Edits to a nanobody directed at a bacterial monooxygenase

A helical tyrosine marked the site on the target, a bacterial monooxygenase, with glutamates and a lysine nearby in the helix and a strand alongside. The binder was a nanobody (VHH). Structures and binding changes alike came from calculation, with nothing measured in the laboratory.

Target sequence: MNNHLFIIARIFPKTEFFAQAKQAILSIVPNTLEEEGCLQFAVHEDGKCLFLYEEWRSQEDLEKHYTMPYIAPIFEAYKEWLKEPVEINKLERLV

Starting nanobody: QWQLVESGGGLVQAGGSLRLSCTASGFSSSDFSSGWYRQTAGNEREWVALISRSGRTEYADSVKGRFTISRDNAKNTVYLQMNSLKPEDTAVYYCTALTLDWSERRLLFYWGQGTPVTVSS

Predicted starting complex, target first:
Amino acid sequence: MNNHLFIIARIFPKTEFFAQAKQAILSIVPNTLEEEGCLQFAVHEDGKCLFLYEEWRSQEDLEKHYTMPYIAPIFEAYKEWLKEPVEINKLERLV
Amino acid sequence: QWQLVESGGGLVQAGGSLRLSCTASGFSSSDFSSGWYRQTAGNEREWVALISRSGRTEYADSVKGRFTISRDNAKNTVYLQMNSLKPEDTAVYYCTALTLDWSERRLLFYWGQGTPVTVSS
């Protein structure tokens, strides 16, 4: 069994803040991909929601990511920008 | 309600020591990772230290060897022991708690209100 953590995060901005929420996520991608524990970090959008498919070596590495200087303050901004809290799903990889 | 309350800040001379406390209510300290940040006026908050749910610790390079993060699960309290303090350690210190609740599909991240620390030369 693969011990890696697979998640999908859904970020659902208020319409008037969609551009800011998207820009904030895109701005942290280079730093995130350089983190030793980050194995995949793919960002998609459908015009209303941002979808982040992520693979991490461990849950501890993901938790460390959330406390990085460039990440944790963004969650405070998201309280104003998002119409609902970030939703995270733990996934099992089938293929 | 979920709350983090910091205490232990104050004025101390350079070279001195201070211990900050962060008491969590509404959840067990073993159910989340915790950390400390600090902020000087006009700047973004700077990460200082992390203690994971399993007890693993990490430190910013600027504080390694001088600061120690620890946790007392019986008191639901996280500590930051700050030794060999320098004037550049002057800041408002904030504790944090983060938990991933997979059953509710939620990431929960909380800040305390902050405790000021001043290190005089």
């Amino acid at each position: 069994m693969n011990n890696h953590l697979f998640i999908i995060a859904r970020i659902f901005p208020k319409t008037e803040f969609f551009a800011q929420a998207k820009q904030a996520i895109l701005s942290i991608v280079p730093n995130t991909l350089e983190e030793e524990g980050c194995l995949q970090f793919a960002v998609h959008e459908d015009g209303k929601c941002l979808f982040l498919y992520e693979e991490w070596r461990s849950q501890e590495d993901l938790e460390k990511h959330y406390t990085m200087p460039y990440i944790a303050p963004i969650f405070e901004a998201y309280k104003e920008w998002l119409k609902e809290p970030v939703e995270i799903n733990k996934l099992e990889r089938l293929v | 309600q979920w709350q983090l309350v910091e205490s232990g800040g104050g004025l101390v001379q350079a070279g001195g020591s201070l211990r900050l406390s962060c008491t969590a209510s509404g959840f067990s300290s073993s159910d989340f990772s915790s950390g400390w940040y600090r902020q000087t006026a006009g700047n973004e908050r700077e990460w200082v230290a992390l203690i994971s749910r399993s007890g693993r610790t990490e430190y910013a390079d600027s504080v390694k060897g001088r600061f120690t993060i620890s946790r007392d699960n019986a008191k639901n309290t996280v500590y930051l022991q700050m030794n060999s303090l320098k004037p550049e350690d002057t800041a408002v210190y904030y504790c944090t708690a983060l938990t991933l609740d997979w059953s509710e599909r939620r990431l929960l991240f909380y800040w305390g209100q902050g405790t000021p620390v001043t290190v005089s030369s």

Residues are numbered sequentially along each chain, not by an antibody scheme. Initially, the binder's CDR2 faced target Glu60, Glu63 and Lys64, while CDR3 covered target Tyr66 and the strand around Ile88. Each candidate was built on, and compared with, the running best.

(1) W102Y was predicted to impair binding and was dropped. In CDR3, Trp102 had lain against target Leu5, Ile7, Gln59, Ile88, Asn89 and Lys90. Tyrosine preserved a hydrogen bond to Gln59 but lost Leu5, Ile7 and Asn89. New contacts at binder positions 106 and 107 apparently could not replace the larger ring's hydrophobic coverage.

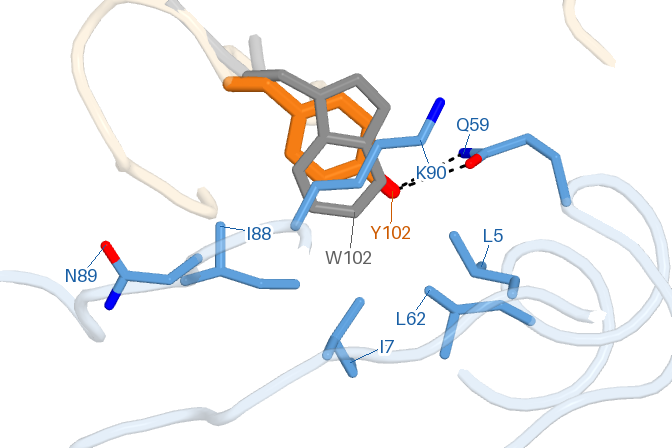
W102Y is shown with the old side chain gray, the new one orange, and target residues, including Leu5, Ile7 and Gln59, blue. The close-ups each come from a single predicted structure, whose polar contacts are dashed; the text follows the consensus of the predictions, so the two can differ.

(2) F109M was predicted to be harmless but no improvement, so the starting design stood. This CDR3 side chain traded target Ala72 for Phe75, plausibly an even exchange of hydrophobic contacts, while binder Ser33 gained a hydrogen bond to target Glu63.

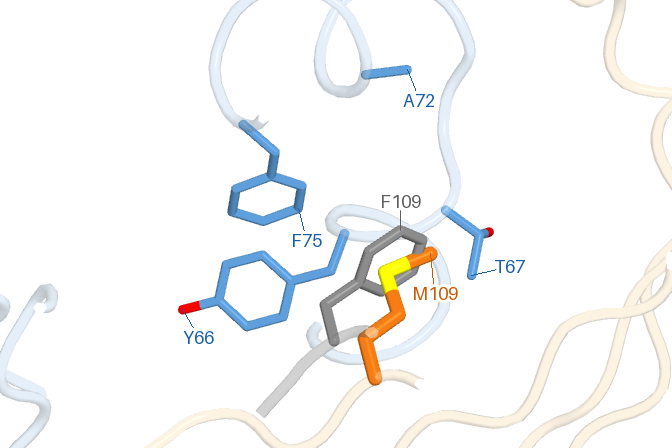
F109M is shown with target Tyr66, Ala72 and Phe75.

(3) S52Y was favored by the calculation and became the running best. In CDR2, tyrosine gave up serine's hydrogen bond to target Glu60 but still rested against it. Target Glu63 lost its salt bridge with binder Arg53 and gained a hydrogen bond from binder Ser33. A broad ring may cover this helix surface better than serine.

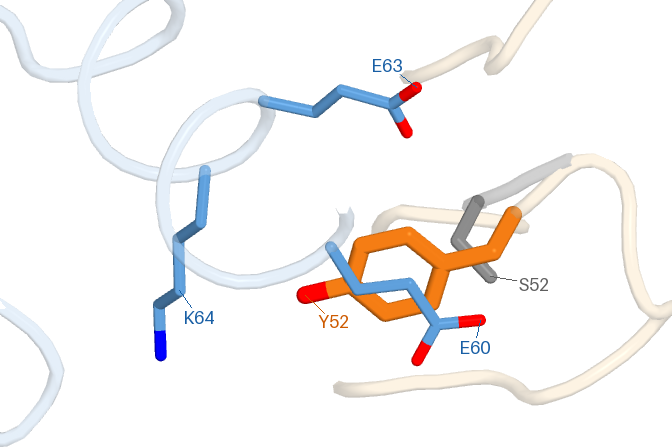
S52Y is shown with target Glu60, Glu63 and Lys64.

(4) Y52W left predicted binding about level, and tyrosine stayed. Tryptophan reached beyond target Glu60 to Glu63 and Lys64, and binder Arg53 regained its salt bridge. However, binder Leu50 and Leu98 parted from target Lys64 and Tyr66, respectively, perhaps cancelling the gains.

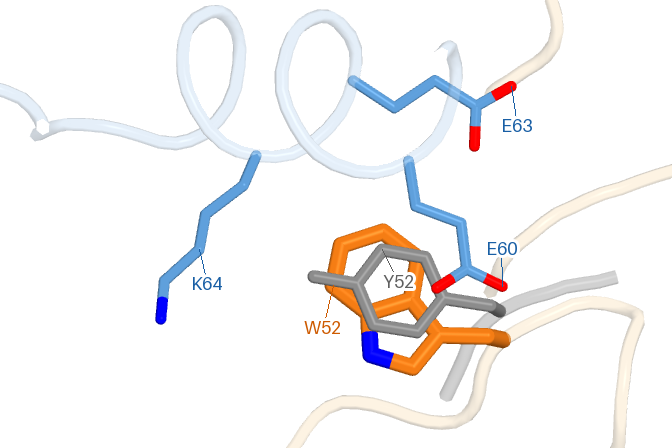
Y52W is shown with target Glu60, Glu63 and Lys64.

(5) F109L was superior by the score and was carried forward. Phe109 by now touched target Phe75; leucine touched both Phe75 and Tyr66, suggesting that its branched shape suited these rings. The framework also shifted, with binder Tyr37 moving from target Thr67 to Pro69 and binder Trp47 hydrogen-bonding to Thr67.

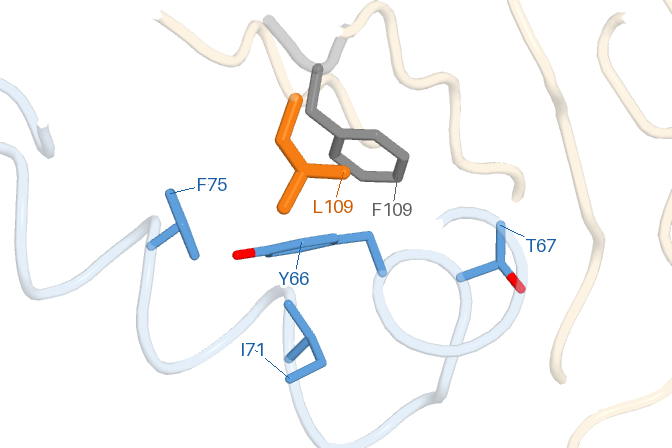
F109L is shown with target Tyr66, Ile71 and Phe75.

(6) R105K was neither favored nor disfavored by the calculation and was set aside. Lysine lost arginine's salt bridge to target Glu87 but retained the backbone pairing with Ile88 and the hydrogen bond to Asn89. That bridge from CDR3 therefore seemed dispensable.

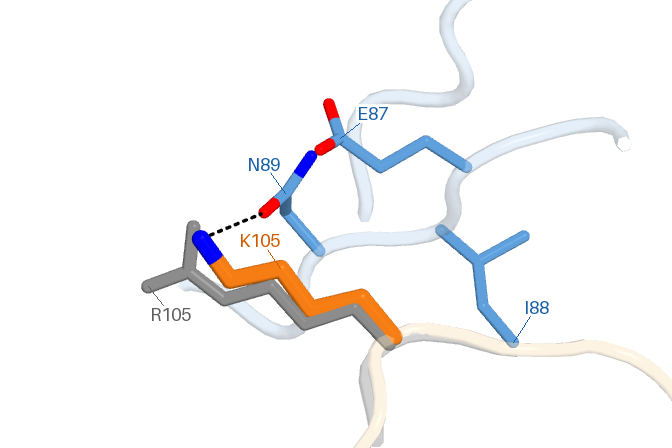
R105K is shown with target Glu87, Ile88 and Asn89.

(7) G35S with Y52V was inferior by the score, and neither was kept. Position 35 in CDR1 only grazed target Thr67, before and after. Tyr52 had by now spanned target Glu60 and Glu63, whereas valine reached only Glu60, and binder Arg45 and Trp47 also lost contacts. Reduced helix coverage was a possible cause, though neither edit was tested alone.

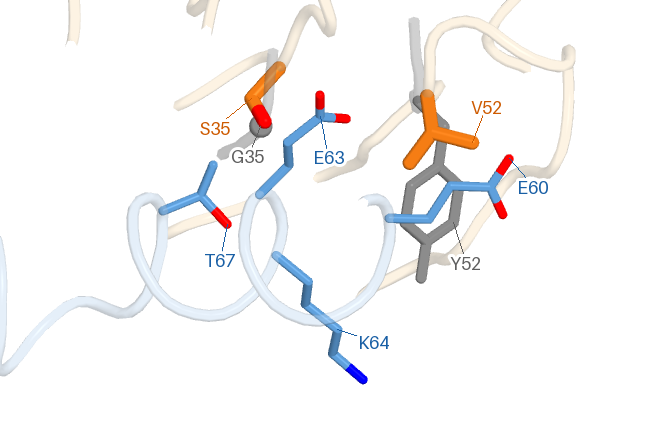
Y52V and G35S are shown with target Glu60, Glu63 and Thr67.

(8) S33T and L107I together were predicted to improve binding, and both entered the running best. In CDR1, Thr33 hydrogen-bonded to target Glu63, which serine had merely touched. In CDR3, Ile107 added target Val86 to leucine's hydrophobic partners, Tyr66, Phe75 and Ile88. Binder Tyr37 also returned to target Thr67. The two contributions could not be separated.

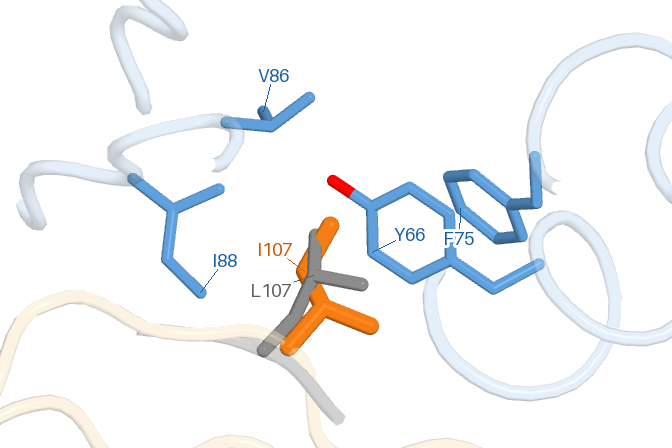
L107I is shown with target Tyr66, Phe75, Val86 and Ile88.

(9) R105K, on this new background, was again predicted to be harmless, without being adopted. Only the salt bridge to target Glu87 disappeared. Lysine's long side chain still lay along Glu87 and Asn89, and the backbone pairing held.

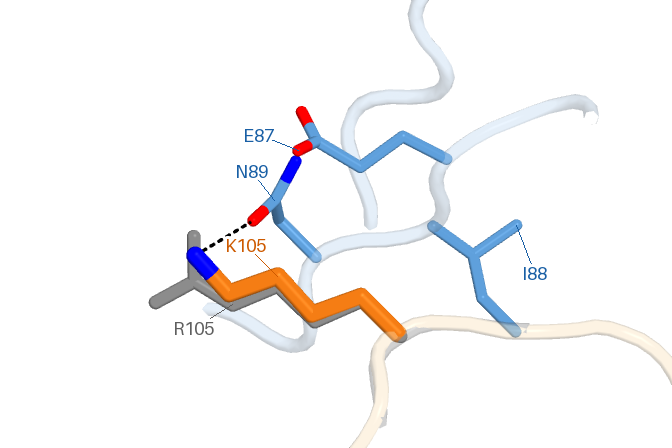
R105K is shown beside target Glu87, Ile88 and Asn89.

(10) R53K, S54G and W102S together were strongly disfavored by the calculation and were discarded. Lys53 maintained the salt bridge to target Glu63, but Gly54 lost the hydrogen bond to Glu60. Ser102 held none of tryptophan's contacts, and binder Leu100 came away from target Gln59, Leu62 and Glu63. Given candidate 1, removing tryptophan probably contributed, although its share was not isolated.

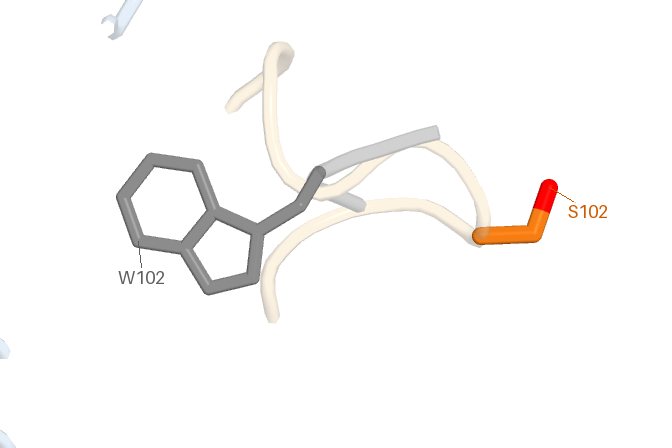
W102S is shown with the old binder laid onto the new pose and no target residue near enough to draw.

(11) L100I was about equal by the score, so leucine remained. Isoleucine at this CDR3 position gave up target Gln59 and Glu63 but kept Leu62, Tyr66 and Ile88, suggesting that the hydrophobic partners mattered more than the polar ones.

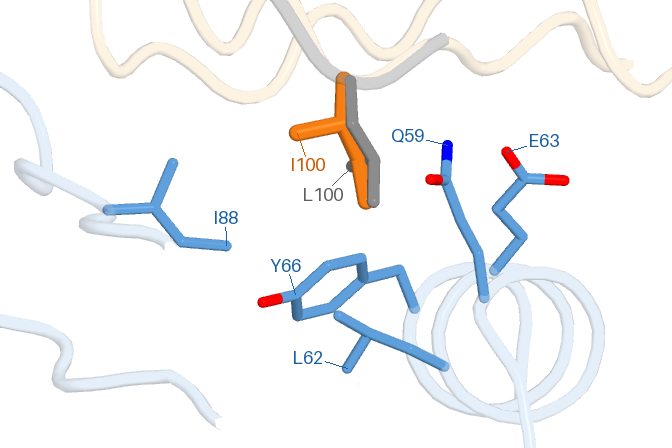
L100I is shown with target Gln59, Leu62, Glu63, Tyr66 and Ile88.

(12) Y52D, R105N and R106K were jointly predicted to be harmful and were not retained. Asp52 placed a negative charge against target Glu60, where repulsion would be expected. Asn105 kept the strand hydrogen bonds but lost target Glu87, and Lys106 left Pro85, only brushing Val86 and Ile88. Any of these changes could have contributed.

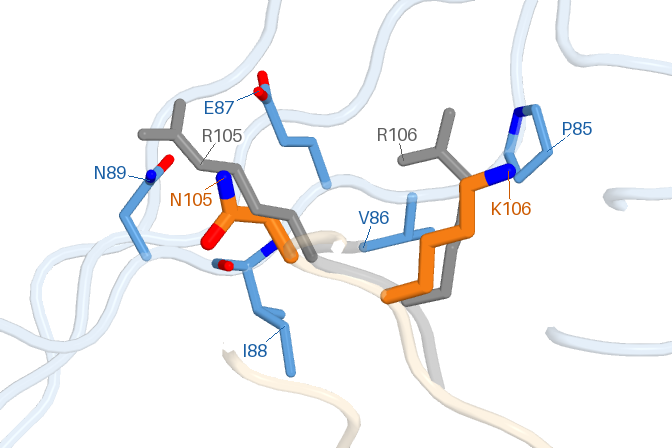
R105N and R106K are shown with target Pro85 through Asn89.

(13) S34A, L100I and R105K together made no appreciable predicted difference, leaving the running best unchanged. Position 34 in CDR1 had no consistent target contact in either form. Ile100 touched only target Leu62 and Tyr66, while Lys105 lost the Glu87 salt bridge but stayed paired with the strand.

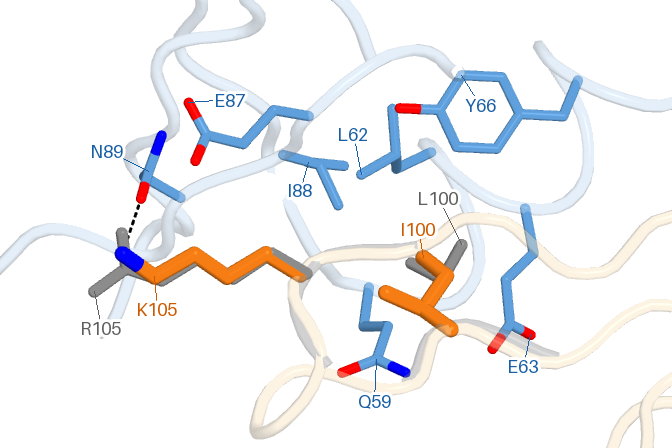
L100I and R105K are shown with target residues including Leu62, Tyr66 and Glu87.

(14) L98V, L100I and R105K were favored by the calculation as a set, and all were carried forward. Val98 in CDR3 kept leucine's partners, target Glu63, Tyr66 and Thr67. Here Ile100 retained target Gln59 and Ile88 as well as Leu62 and Tyr66, and Lys105 preserved the Glu87 salt bridge. Comparison with candidate 13 suggested that the smaller valine let the loop settle, but L98V was never tested alone.

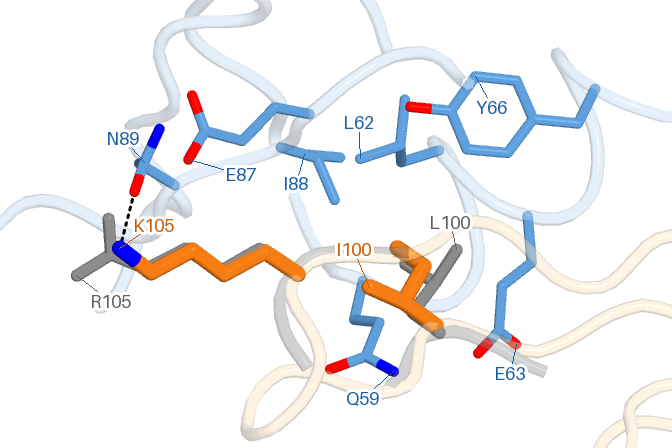
L100I and R105K are shown with target residues including Gln59, Tyr66, Glu87 and Ile88.

(15) Y52T was predicted to impair binding, so tyrosine was kept. Threonine still touched target Glu60 and even added a hydrogen bond, so the contacts did not explain the result. A preference for a large aromatic surface would fit all the variants tried here.

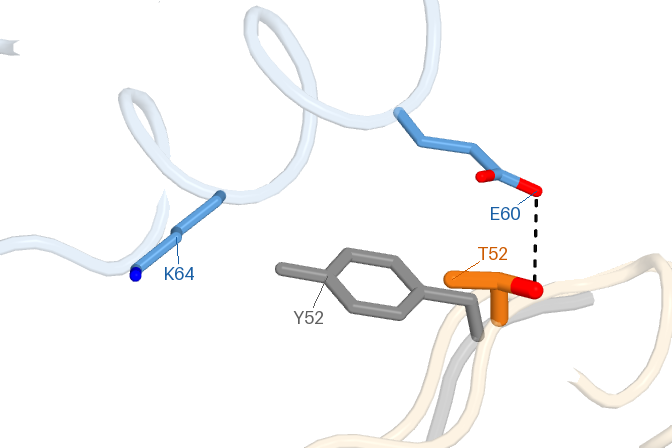
Y52T is shown with target Glu60 and Lys64.

(16) V98F was far inferior by the score and was rejected. Phenylalanine kept target Glu63 and Tyr66 but lost Thr67, and binder Ile100 separated from target Gln59 and Tyr66. The ring was probably too bulky for this space and displaced its neighbor.

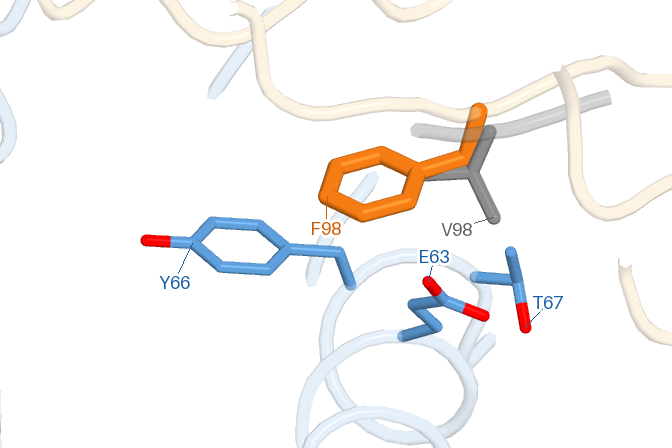
V98F is shown with target Glu63, Tyr66 and Thr67.

(17) T33S, Y52D and R106M in combination were disfavored by the calculation and were dropped. Ser33 matched threonine's contacts with target Glu63, but Met106 lost Pro85. Asp52 again faced target Glu60, which lost its bonds to binder Ser54 and Arg56 while gaining a salt bridge with Arg53. Charge repulsion and the loss of Pro85 were both plausible causes, as in candidate 12.

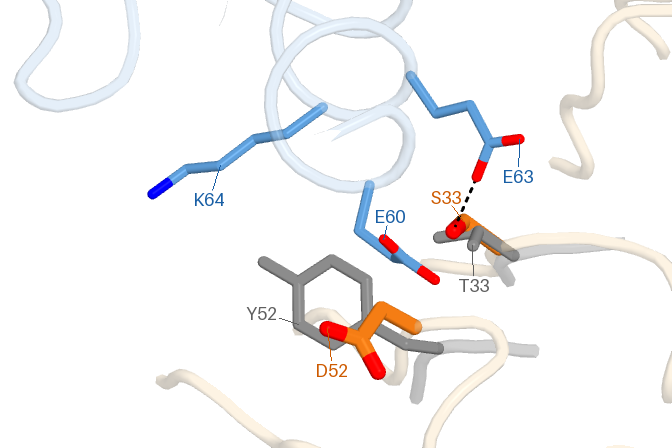
T33S and Y52D are shown with target Glu60, Glu63 and Lys64.

(18) E58Y was predicted to be harmful, and glutamate stayed. In CDR2, Glu58 had formed a salt bridge with target Lys64. Tyrosine hydrogen-bonded to that lysine and lay against it, but a neutral side chain apparently could not substitute for the charge pair.

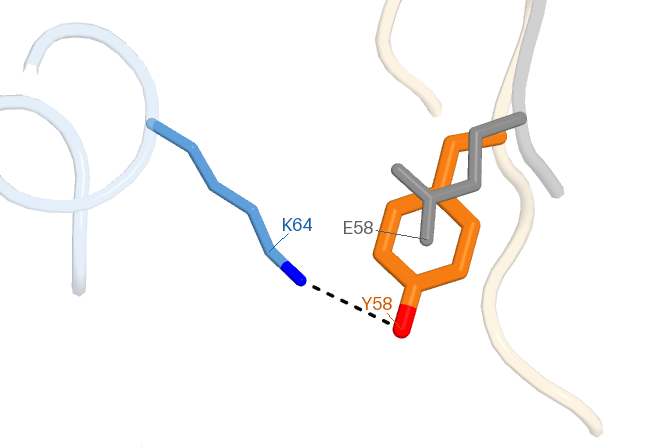
E58Y is shown with target Lys64.

The best design overall was candidate 14, carrying S33T, S52Y, L98V, L100I, R105K, L107I and F109L. It was far superior to the start by the score, and its interface was predicted with confidence.

Final nanobody: QWQLVESGGGLVQAGGSLRLSCTASGFSSSDFTSGWYRQTAGNEREWVALIYRSGRTEYADSVKGRFTISRDNAKNTVYLQMNSLKPEDTAVYYCTAVTIDWSEKRILLYWGQGTPVTVSS

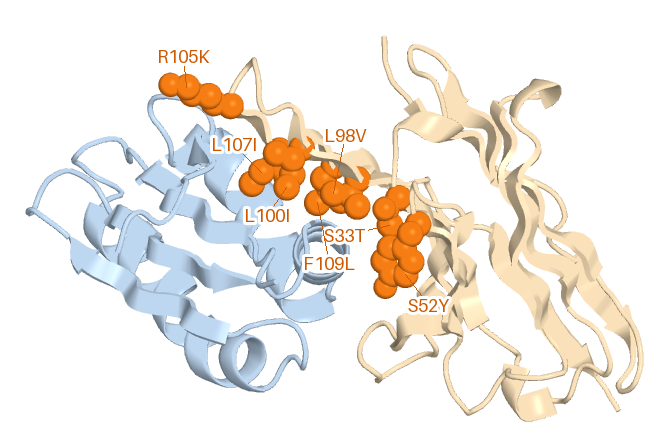
The final complex is shown with the target pale blue, the binder pale orange, and side chains that differ from the start as orange spheres.

The predictions favored a binder whose CDR3 surrounded target Tyr66 and Phe75 with branched aliphatic side chains at positions 98, 100, 107 and 109, and extended Trp102 to target Leu5 and Ile7. Arginine or lysine suited position 105, whose backbone paired with target Ile88. Along the charged helix, the preferred binder had an aromatic ring at 52, Glu58 opposite target Lys64, and hydrogen-bond donors or positive charges at 33, 53, 54 and 56 facing target Glu60 and Glu63. The calculation disfavored phenylalanine at 98, a smaller residue at 102, small residues at 52 and loss of the charge at 58. Aspartate at 52 and replacement of Arg106 also appeared worth avoiding, although they were only tested together.